Side-chain replacements in a minibinder against a ParB/Sulfiredoxin domain-containing protein

The target was a ParB/Sulfiredoxin domain-containing protein: MEDKKLPKIIQEVGFDFSWDERKVWALNFPIEEISLSELVWHFEIPFWSVGEAIYNLSPNQVISDPDTYQLEYNRTMGSDLLYPIDIMENKGRWLILNGLHRLVKAKILGHKKVNVHKIPRTEIPNIIK

The starting minibinder was: SEEEEKKLREFKEAFEEFLERVREVLLEGLETGDLEKTLSELEVAVEEYRQRWKSIVFDVPLF

A model of the two together, with the target as the first chain:
Amino acid sequence: MEDKKLPKIIQEVGFDFSWDERKVWALNFPIEEISLSELVWHFEIPFWSVGEAIYNLSPNQVISDPDTYQLEYNRTMGSDLLYPIDIMENKGRWLILNGLHRLVKAKILGHKKVNVHKIPRTEIPNIIK
Amino acid sequence: SEEEEKKLREFKEAFEEFLERVREVLLEGLETGDLEKTLSELEVAVEEYRQRWKSIVFDVPLF
Repeated sequence: MEDKKLPKIIQEVGFDFSWDERKVWALNFPIEEISLSELVWHFEIPFWSVGEAIYNLSPNQVISDPDTYQLEYNRTMGSDLLYPIDIMENKGRWLILNGLHRLVKAKILGHKKVNVHKIPRTEIPNIIK
Repeated sequence: SEEEEKKLREFKEAFEEFLERVREVLLEGLETGDLEKTLSELEVAVEEYRQRWKSIVFDVPLF
């Protein structure tokens, strides 16, 4: 049932668990800085949603056409880069748990690095929804 | 059911967070007098609530 609700690309790149972002925020991992280049792969994936569907809008679409996607663009530019992006290793890459709007804002502003919390996979039992 | 009660708690929490955000936007708007910024921020708050709602209904994470 769950597989029928997710686009195949989200199933291919995403986590195989659901998490509670408030449980992630309760974790206390150090702030680290990484190159934005390690996270730009997210921008082509439709992690965002517009209309009644889910996972049908990519960050690149919003970046390329802010007028059409004004609400998502405004959510992006209204985000606060003081808060580190939460990431976890998944399938050989860093995948965002929380903070994709902040990452996109950093890209738009021309930043080359971003602050992150690297959440170890051993924490999965502590953040599962 | 237990699952339905959990989702109802999530809906309630999402709605309370939305109302608090609306309150914050309106109070800031009264201080600044900037109607267009206030309306823009209210539209963002509504969209944030819509996204939370979809996350709960579809039982999927937000990124």

All structures and outcomes here were computed, with the effect of each replacement inferred from a predicted complex rather than measured.

In trial 1, with Arg52Lys, Lys54Asn and Ser55Trp, the binder was predicted to hold the target less firmly. Originally, binder Arg52 formed a salt bridge with target Glu21, Lys54 hydrogen-bonded to the backbone of target Gly51 and Ala53, and Ser55 grazed target Lys129. The shorter asparagine may have failed to reach that backbone, but the variant could not be placed reliably. The starting design remained the incumbent, the best so far and the basis for the next trial.

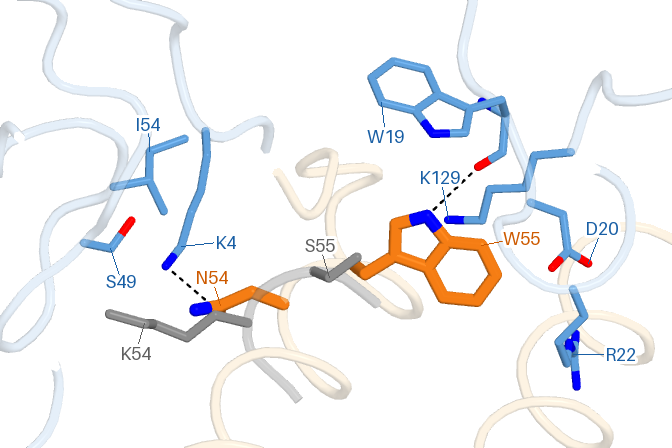
Binder Lys54Asn and Ser55Trp, with old side chains gray, new ones orange, and target residues including Ser49, Ile54 and Lys129 blue. Dashes in these pictures mark polar contacts in a single prediction; the text counts only contacts that most of the models share.

Trial 2 put Ser40Met on the binder, and predicted binding went up. On the binder's second helix, serine had only brushed target Asn74, whereas methionine packed against it, probably thanks to its longer, flexible side chain. Binder Phe63 also gained contact with target Phe15. This became the incumbent.

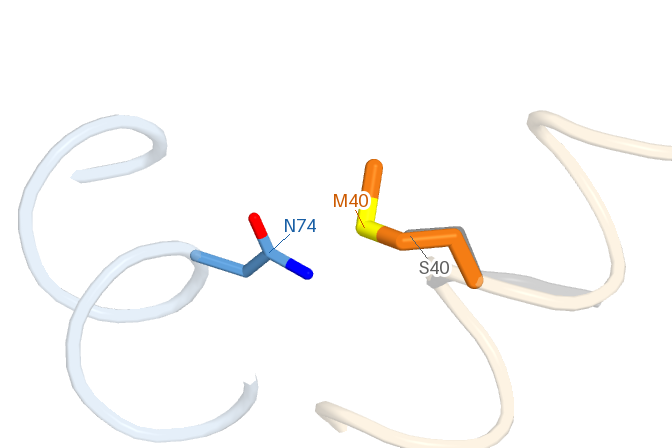
Binder Ser40Met beside target Asn74.

Following Trp53Leu and Leu62Asp in trial 3, the binder was expected to bind more strongly, and both were kept. Neither residue at binder position 53 touched the target consistently, and aspartate in the tail gave up leucine's faint contacts with target Glu21 and Leu97. Binder Glu43 gained packing against target Leu71, while Phe63 lost target Leu100. These contacts did not clearly explain the gain.

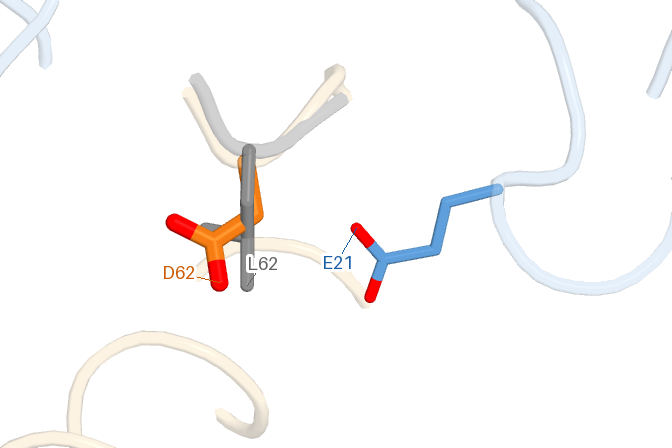
Binder Leu62Asp near target Glu21.

With Leu39Lys, Phe58Tyr and Asp59Asn in trial 4, the modelled hold was weaker. Binder position 39 stayed off the interface, Tyr58 lay against target Ile54 as phenylalanine had, and position 59 remained marginal. The cost may have arisen elsewhere, since binder Gln51 and Lys54 lost hydrogen bonds to target Ser49.

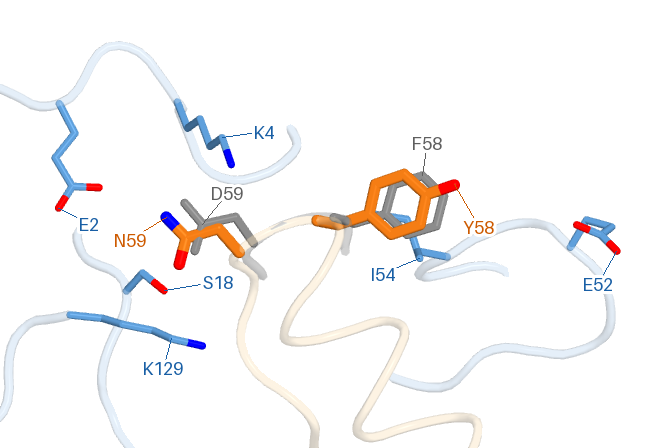
Binder Phe58Tyr and Asp59Asn with target Lys4, Ser18, Ile54 and Lys129.

Trial 5 introduced Glu48Tyr and Gln51Trp, and predicted binding fell far below the incumbent's. Both original residues had packed against target Arg75, and the glutamine had hydrogen-bonded to the backbone and side chain of target Ser49. Bulky rings plausibly fitted this polar patch poorly, though there was no dependable pose to confirm it.

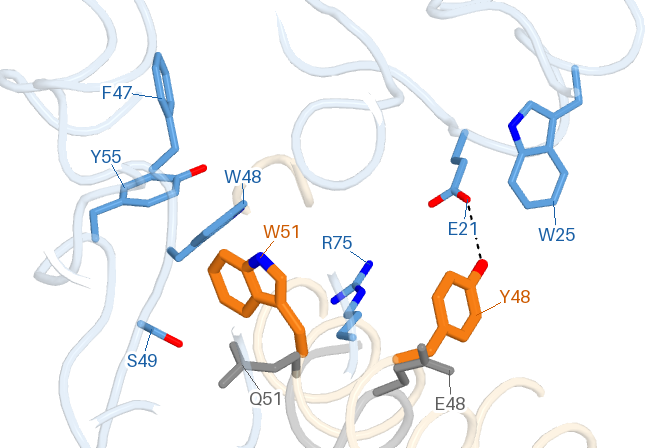
Binder Gln51Trp and Glu48Tyr with target Trp48, Ser49 and Arg75.

After Val44Ala and Glu47Val in trial 6, computed binding was much weaker. Alanine lost the packing of binder Val44 against target Asn74 and Arg75, while Val47 still met target Leu71 and Arg75. Binder Met40 left target Asn74, and hydrogen bonds to target Ser49 disappeared. New salt bridges from binder Glu48 and Asp62 to target Arg75 did not compensate, suggesting that a snug helix mattered more than added charge pairs.

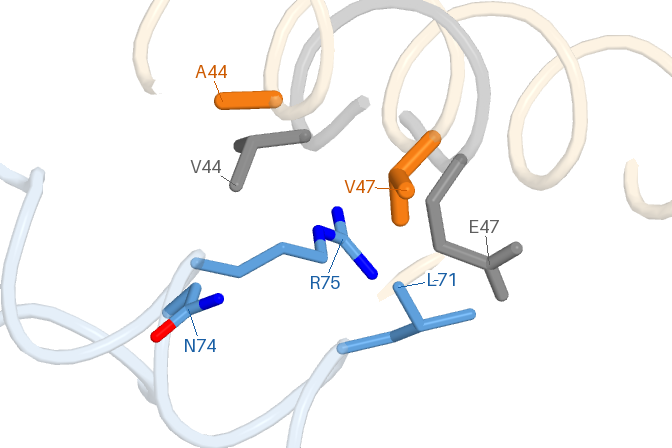
Binder Glu47Val and Val44Ala with target Leu71, Asn74 and Arg75.

With Gln51His and Pro61Leu in trial 7, the binder was predicted to hold far less firmly. In the incumbent's tail, Pro61 nestled against target Leu6, Ile10 and Trp19, and its backbone hydrogen-bonded to target Tyr55. Losing proline's rigidity could have loosened the tail, or histidine could have disrupted glutamine's bonds to target Ser49. The variant's placement was too uncertain to tell.

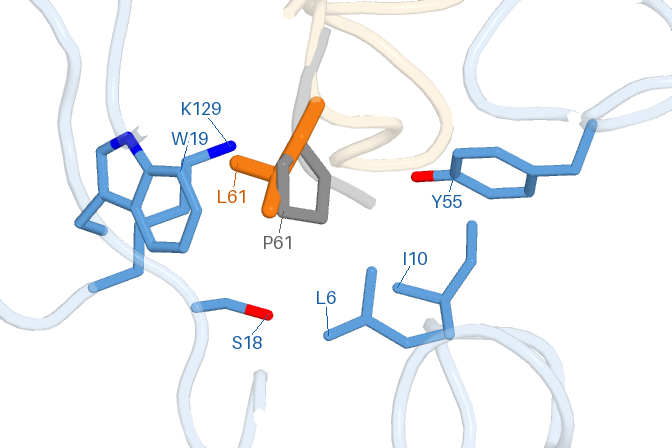
Binder Pro61Leu with target Leu6, Ile10, Trp19 and Tyr55.

Trial 8 made Glu47Ala, Glu48Lys and Arg52Leu, and predicted binding went down. Alanine kept little of glutamate's packing against target Leu71 and Arg75, while binder Lys48 still lay against that arginine. Binder Arg52, which in the incumbent sat near the like-charged target Arg22, gave way to a leucine with no lasting contact. Any relief of repulsion was perhaps outweighed by thinner packing and by lost links from binder Glu10 to target Lys129 and from binder Gln51 to the target's Ser49 backbone.

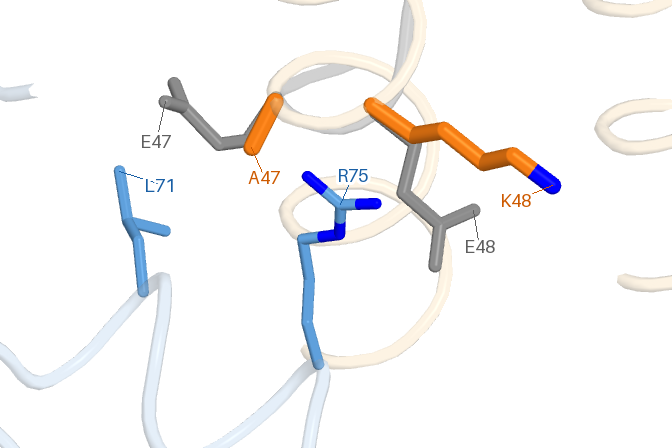
Binder Glu47Ala and Glu48Lys with target Leu71 and Arg75.

Following Glu48Ser, Arg52Glu and Lys54Tyr in trial 9, the binder was expected to bind much more weakly. Its Ser48 hydrogen-bonded to target Arg75, and Glu52 hardly reached target Arg22. Tyrosine packed against target Ile54 but surrendered lysine's hydrogen bonds to target Ser49, Gly51 and Ala53. That was a plausible cause, since an amino group suits a loop's exposed oxygens, although the replacement was not tested alone.

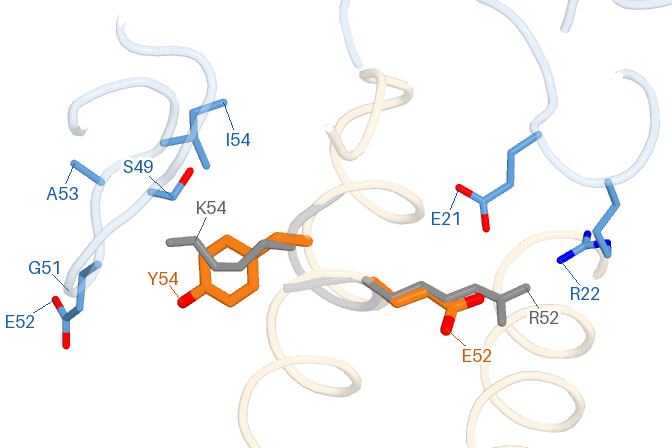
Binder Lys54Tyr and Arg52Glu with target Arg22, Ser49, Gly51, Ala53 and Ile54.

With Glu10Gln, Arg52Asp and Val60Trp in trial 10, the modelled grip was far weaker. Binder Gln10 lost the salt bridge to target Lys129, and Asp52 put negative charge beside target Glu21. Tryptophan retained valine's contacts with target Pro7, Ile54 and Tyr55 and added others, yet binder Phe63 lost target Ile10, and bonds to target Ser49 broke. The extra contacts apparently could not offset poorer charge matching and these shifts.

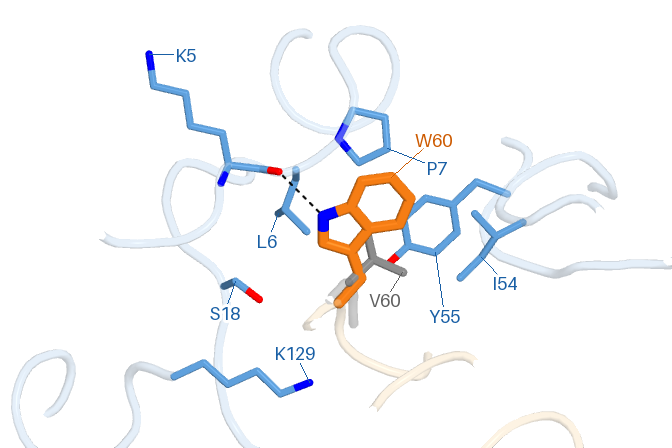
Binder Val60Trp with target Lys5, Leu6, Pro7, Ile54 and Tyr55.

Trial 11 brought Arg50Lys, Arg52Val and Phe63Tyr, and predicted binding dropped steeply. Binder Lys50 lost arginine's hydrogen bond to the target's Gly51 backbone, and Val52 made no persistent contact. The binder's terminal Phe63 had occupied a hydrophobic pocket of target Ile10, Phe15, Trp19, Phe47 and Tyr55. Tyrosine hydrogen-bonded to the target's Phe15 backbone but lost target Ile10 and its own backbone bonds to target Trp48 and His101. Accommodating the hydroxyl may have shifted the residue, though its share of the loss was unclear.

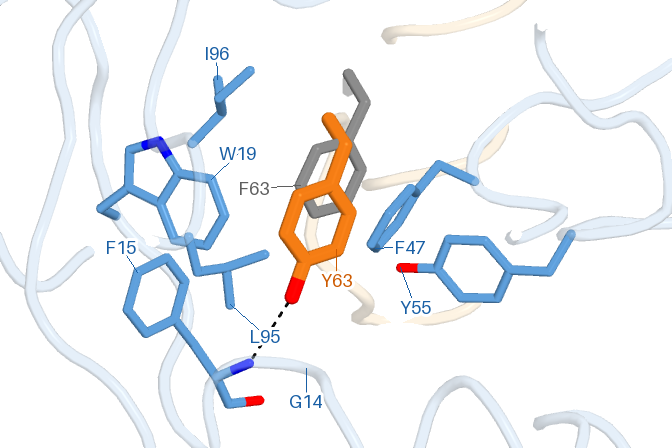
Binder Phe63Tyr with target Phe15, Trp19, Phe47, Tyr55 and Leu95.

After Glu17Gln, Met40Asn and Val60Arg in trial 12, computed binding was much weaker. Neutral glutamine gave up the first helix's salt bridge from Glu17 to target Arg22, and asparagine lost methionine's packing against target Asn74. Binder Arg60 still reached target Ile54 and Tyr55, but the tail's Pro61 and Phe63 lost target Leu6 and Ile10, respectively. Any of these could have contributed.

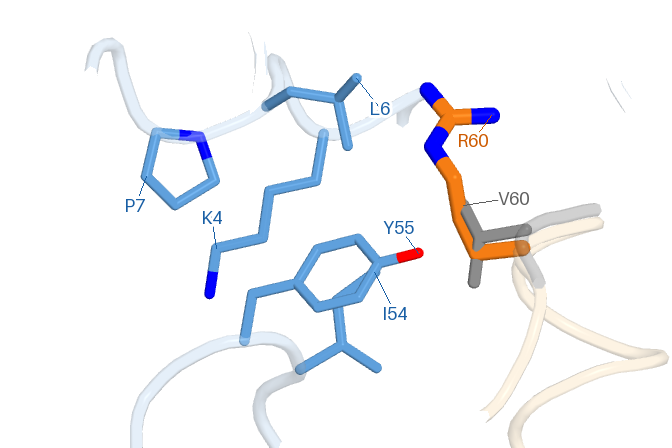
Binder Val60Arg with target Leu6, Pro7, Ile54 and Tyr55.

With Leu39Lys, Arg52Lys and Phe58Tyr in trial 13, the binder was predicted to hold about as firmly, so the incumbent stayed. Binder Lys52 traded arginine's proximity to target Arg22 for a salt bridge with target Glu21, Tyr58 kept target Ile54, and Lys39 stayed clear. Binder Asp59 also paired with target Lys4. Compared with trial 4, this suggested a benefit from keeping Asp59, adding Lys52, or both.

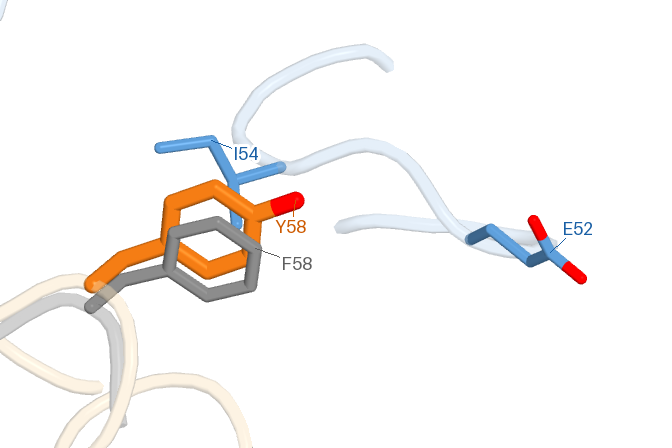
Binder Phe58Tyr beside target Glu52 and Ile54.

Trial 14 placed Val60Glu and Phe63Tyr in the binder's tail, and predicted binding declined. Glutamate gained a salt bridge with target Lys4 and a hydrogen bond to target Tyr55, but binder Pro61 lost its own bond to that tyrosine and its packing against target Leu6. Binder Tyr63 again lacked phenylalanine's contacts with target Ile10 and His101. The new polar bonds seemed to come at the expense of the tail's fit.

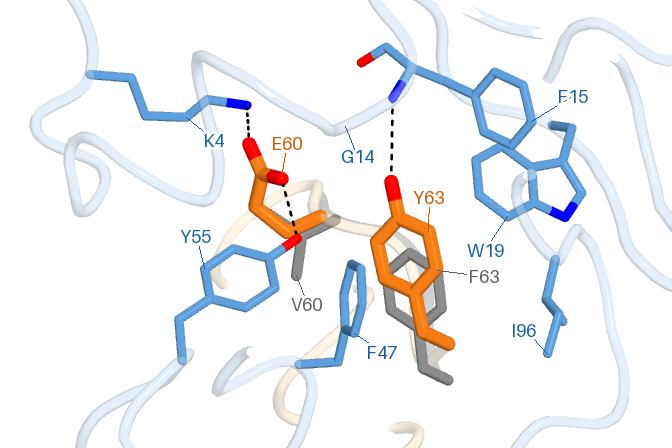
Binder Phe63Tyr and Val60Glu with target Lys4, Phe15, Trp19 and Tyr55.

Following Gln51Glu, Pro61Arg and Phe63Met in trial 15, the binder was expected to bind far more weakly. No trustworthy pose emerged, so the reasons were conjectural. Glutamate removed a hydrogen-bond donor beside target Ser49, arginine brought charge to proline's hydrophobic site, and methionine withdrew a ring from the aromatic pocket.

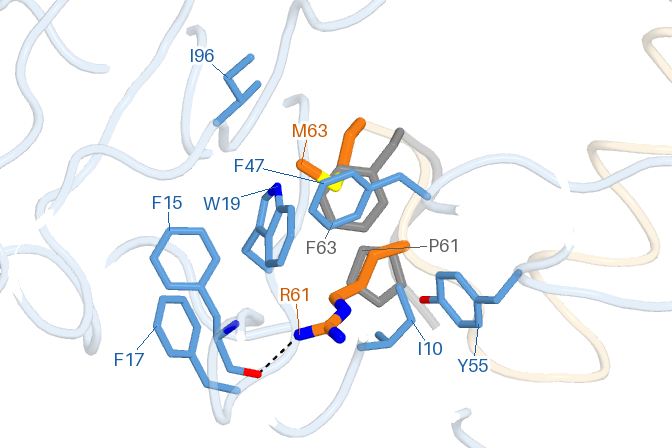
Binder Phe63Met and Pro61Arg with target Ile10, Phe15, Trp19, Phe47 and Tyr55.

Trial 16 tested Phe58Met alone, and predicted binding was roughly flat, leaving the incumbent in place. Methionine covered target Ile54 as phenylalanine had, so this contact apparently needed no ring. Binder Glu43 lost target Leu71 at little evident cost.

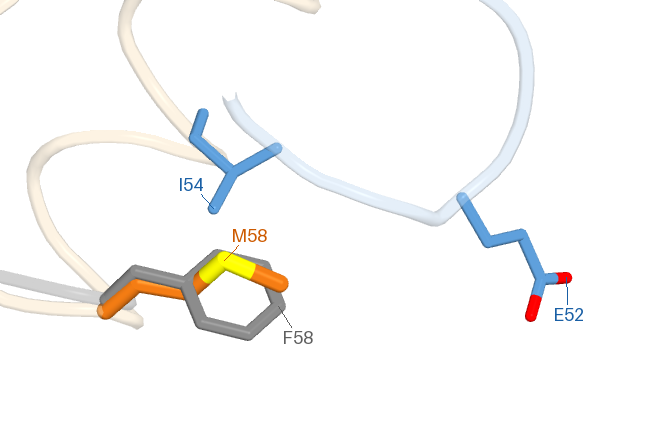
Binder Phe58Met beside target Glu52 and Ile54.

With Lys6Arg, Glu48Thr and Arg52Lys in trial 17, the modelled hold was firmer, and all three were carried forward. Binder Thr48 hydrogen-bonded to target Arg75, where glutamate had only packed. Binder Lys52 again swapped an unfavorable neighbor, target Arg22, for a salt bridge with target Glu21. Binder position 6 went from skimming target Lys129 to lying near the like-charged target Lys4, which was no obvious help. Better polar pairing along the second helix was a likely explanation, but no replacement was isolated.

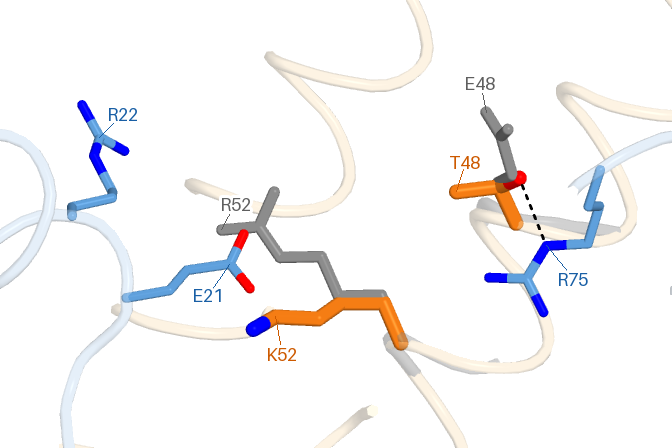
Binder Arg52Lys and Glu48Thr with target Glu21, Arg22 and Arg75.

After Phe63Ile in trial 18, predicted binding was far weaker than the new incumbent's. Isoleucine kept target Trp19 and Phe47 but left Ile10, Phe15 and Tyr55 for the target's Ile96, Leu97 and Leu100. Binder Val60 and Pro61 also lost packing near the target's N-terminus. The smaller, branched side chain seemingly could not fill the ring's place and unsettled the rest of the tail.

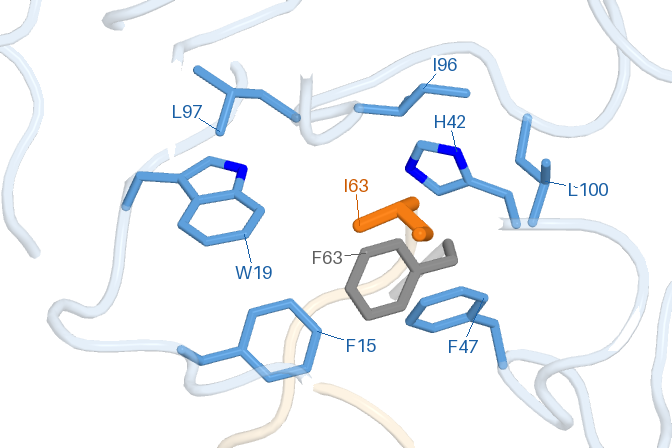
Binder Phe63Ile with target Trp19, Phe47, Ile96, Leu97 and Leu100.

The best design came from trial 17 and carried Lys6Arg, Ser40Met, Glu48Thr, Arg52Lys, Trp53Leu and Leu62Asp. Its interface was modelled with confidence, and its predicted binding was far better than the starting design's.

Its sequence was: SEEEERKLREFKEAFEEFLERVREVLLEGLETGDLEKTLMELEVAVETYRQKLKSIVFDVPDF

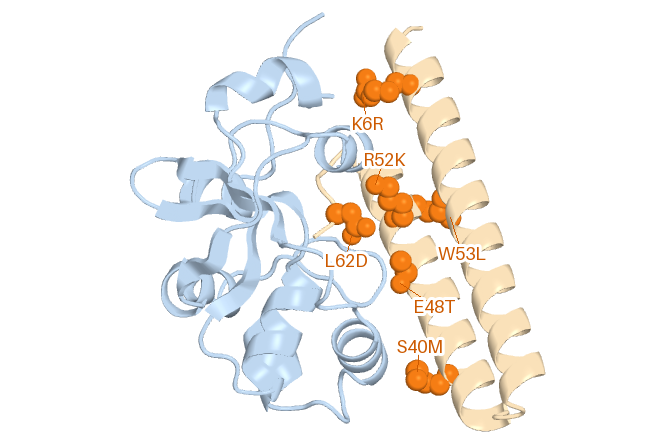
The final complex, with the target pale blue, the binder pale orange, and side chains differing from the start as orange spheres.

Overall, the predictions favored a hydrophobic binder tail, with Phe63 in the target's aromatic pocket, Pro61 against target Leu6, Ile10 and Trp19, and a compact Val60 beside them. On the second helix they favored methionine at 40, valine at 44 and glutamate at 47 to cover target Leu71, Asn74 and Arg75. Binder Arg50, Gln51 and Lys54 supplied hydrogen bonds to the target loop from Ser49 to Ala53, while position 58 accepted phenylalanine or methionine. The preferred polar arrangement set binder Thr48 against target Arg75, Lys52 against target Glu21, and first-helix glutamates against target Lys4, Arg22 and Lys129.

The clearest thing to avoid was isoleucine at binder position 63. With less certainty, because the replacements came in groups, the predictions also disfavored tyrosine or methionine there, bulky or charged residues at 60, alanine at 44 or 47, and replacing Gln51, Lys54 or Pro61.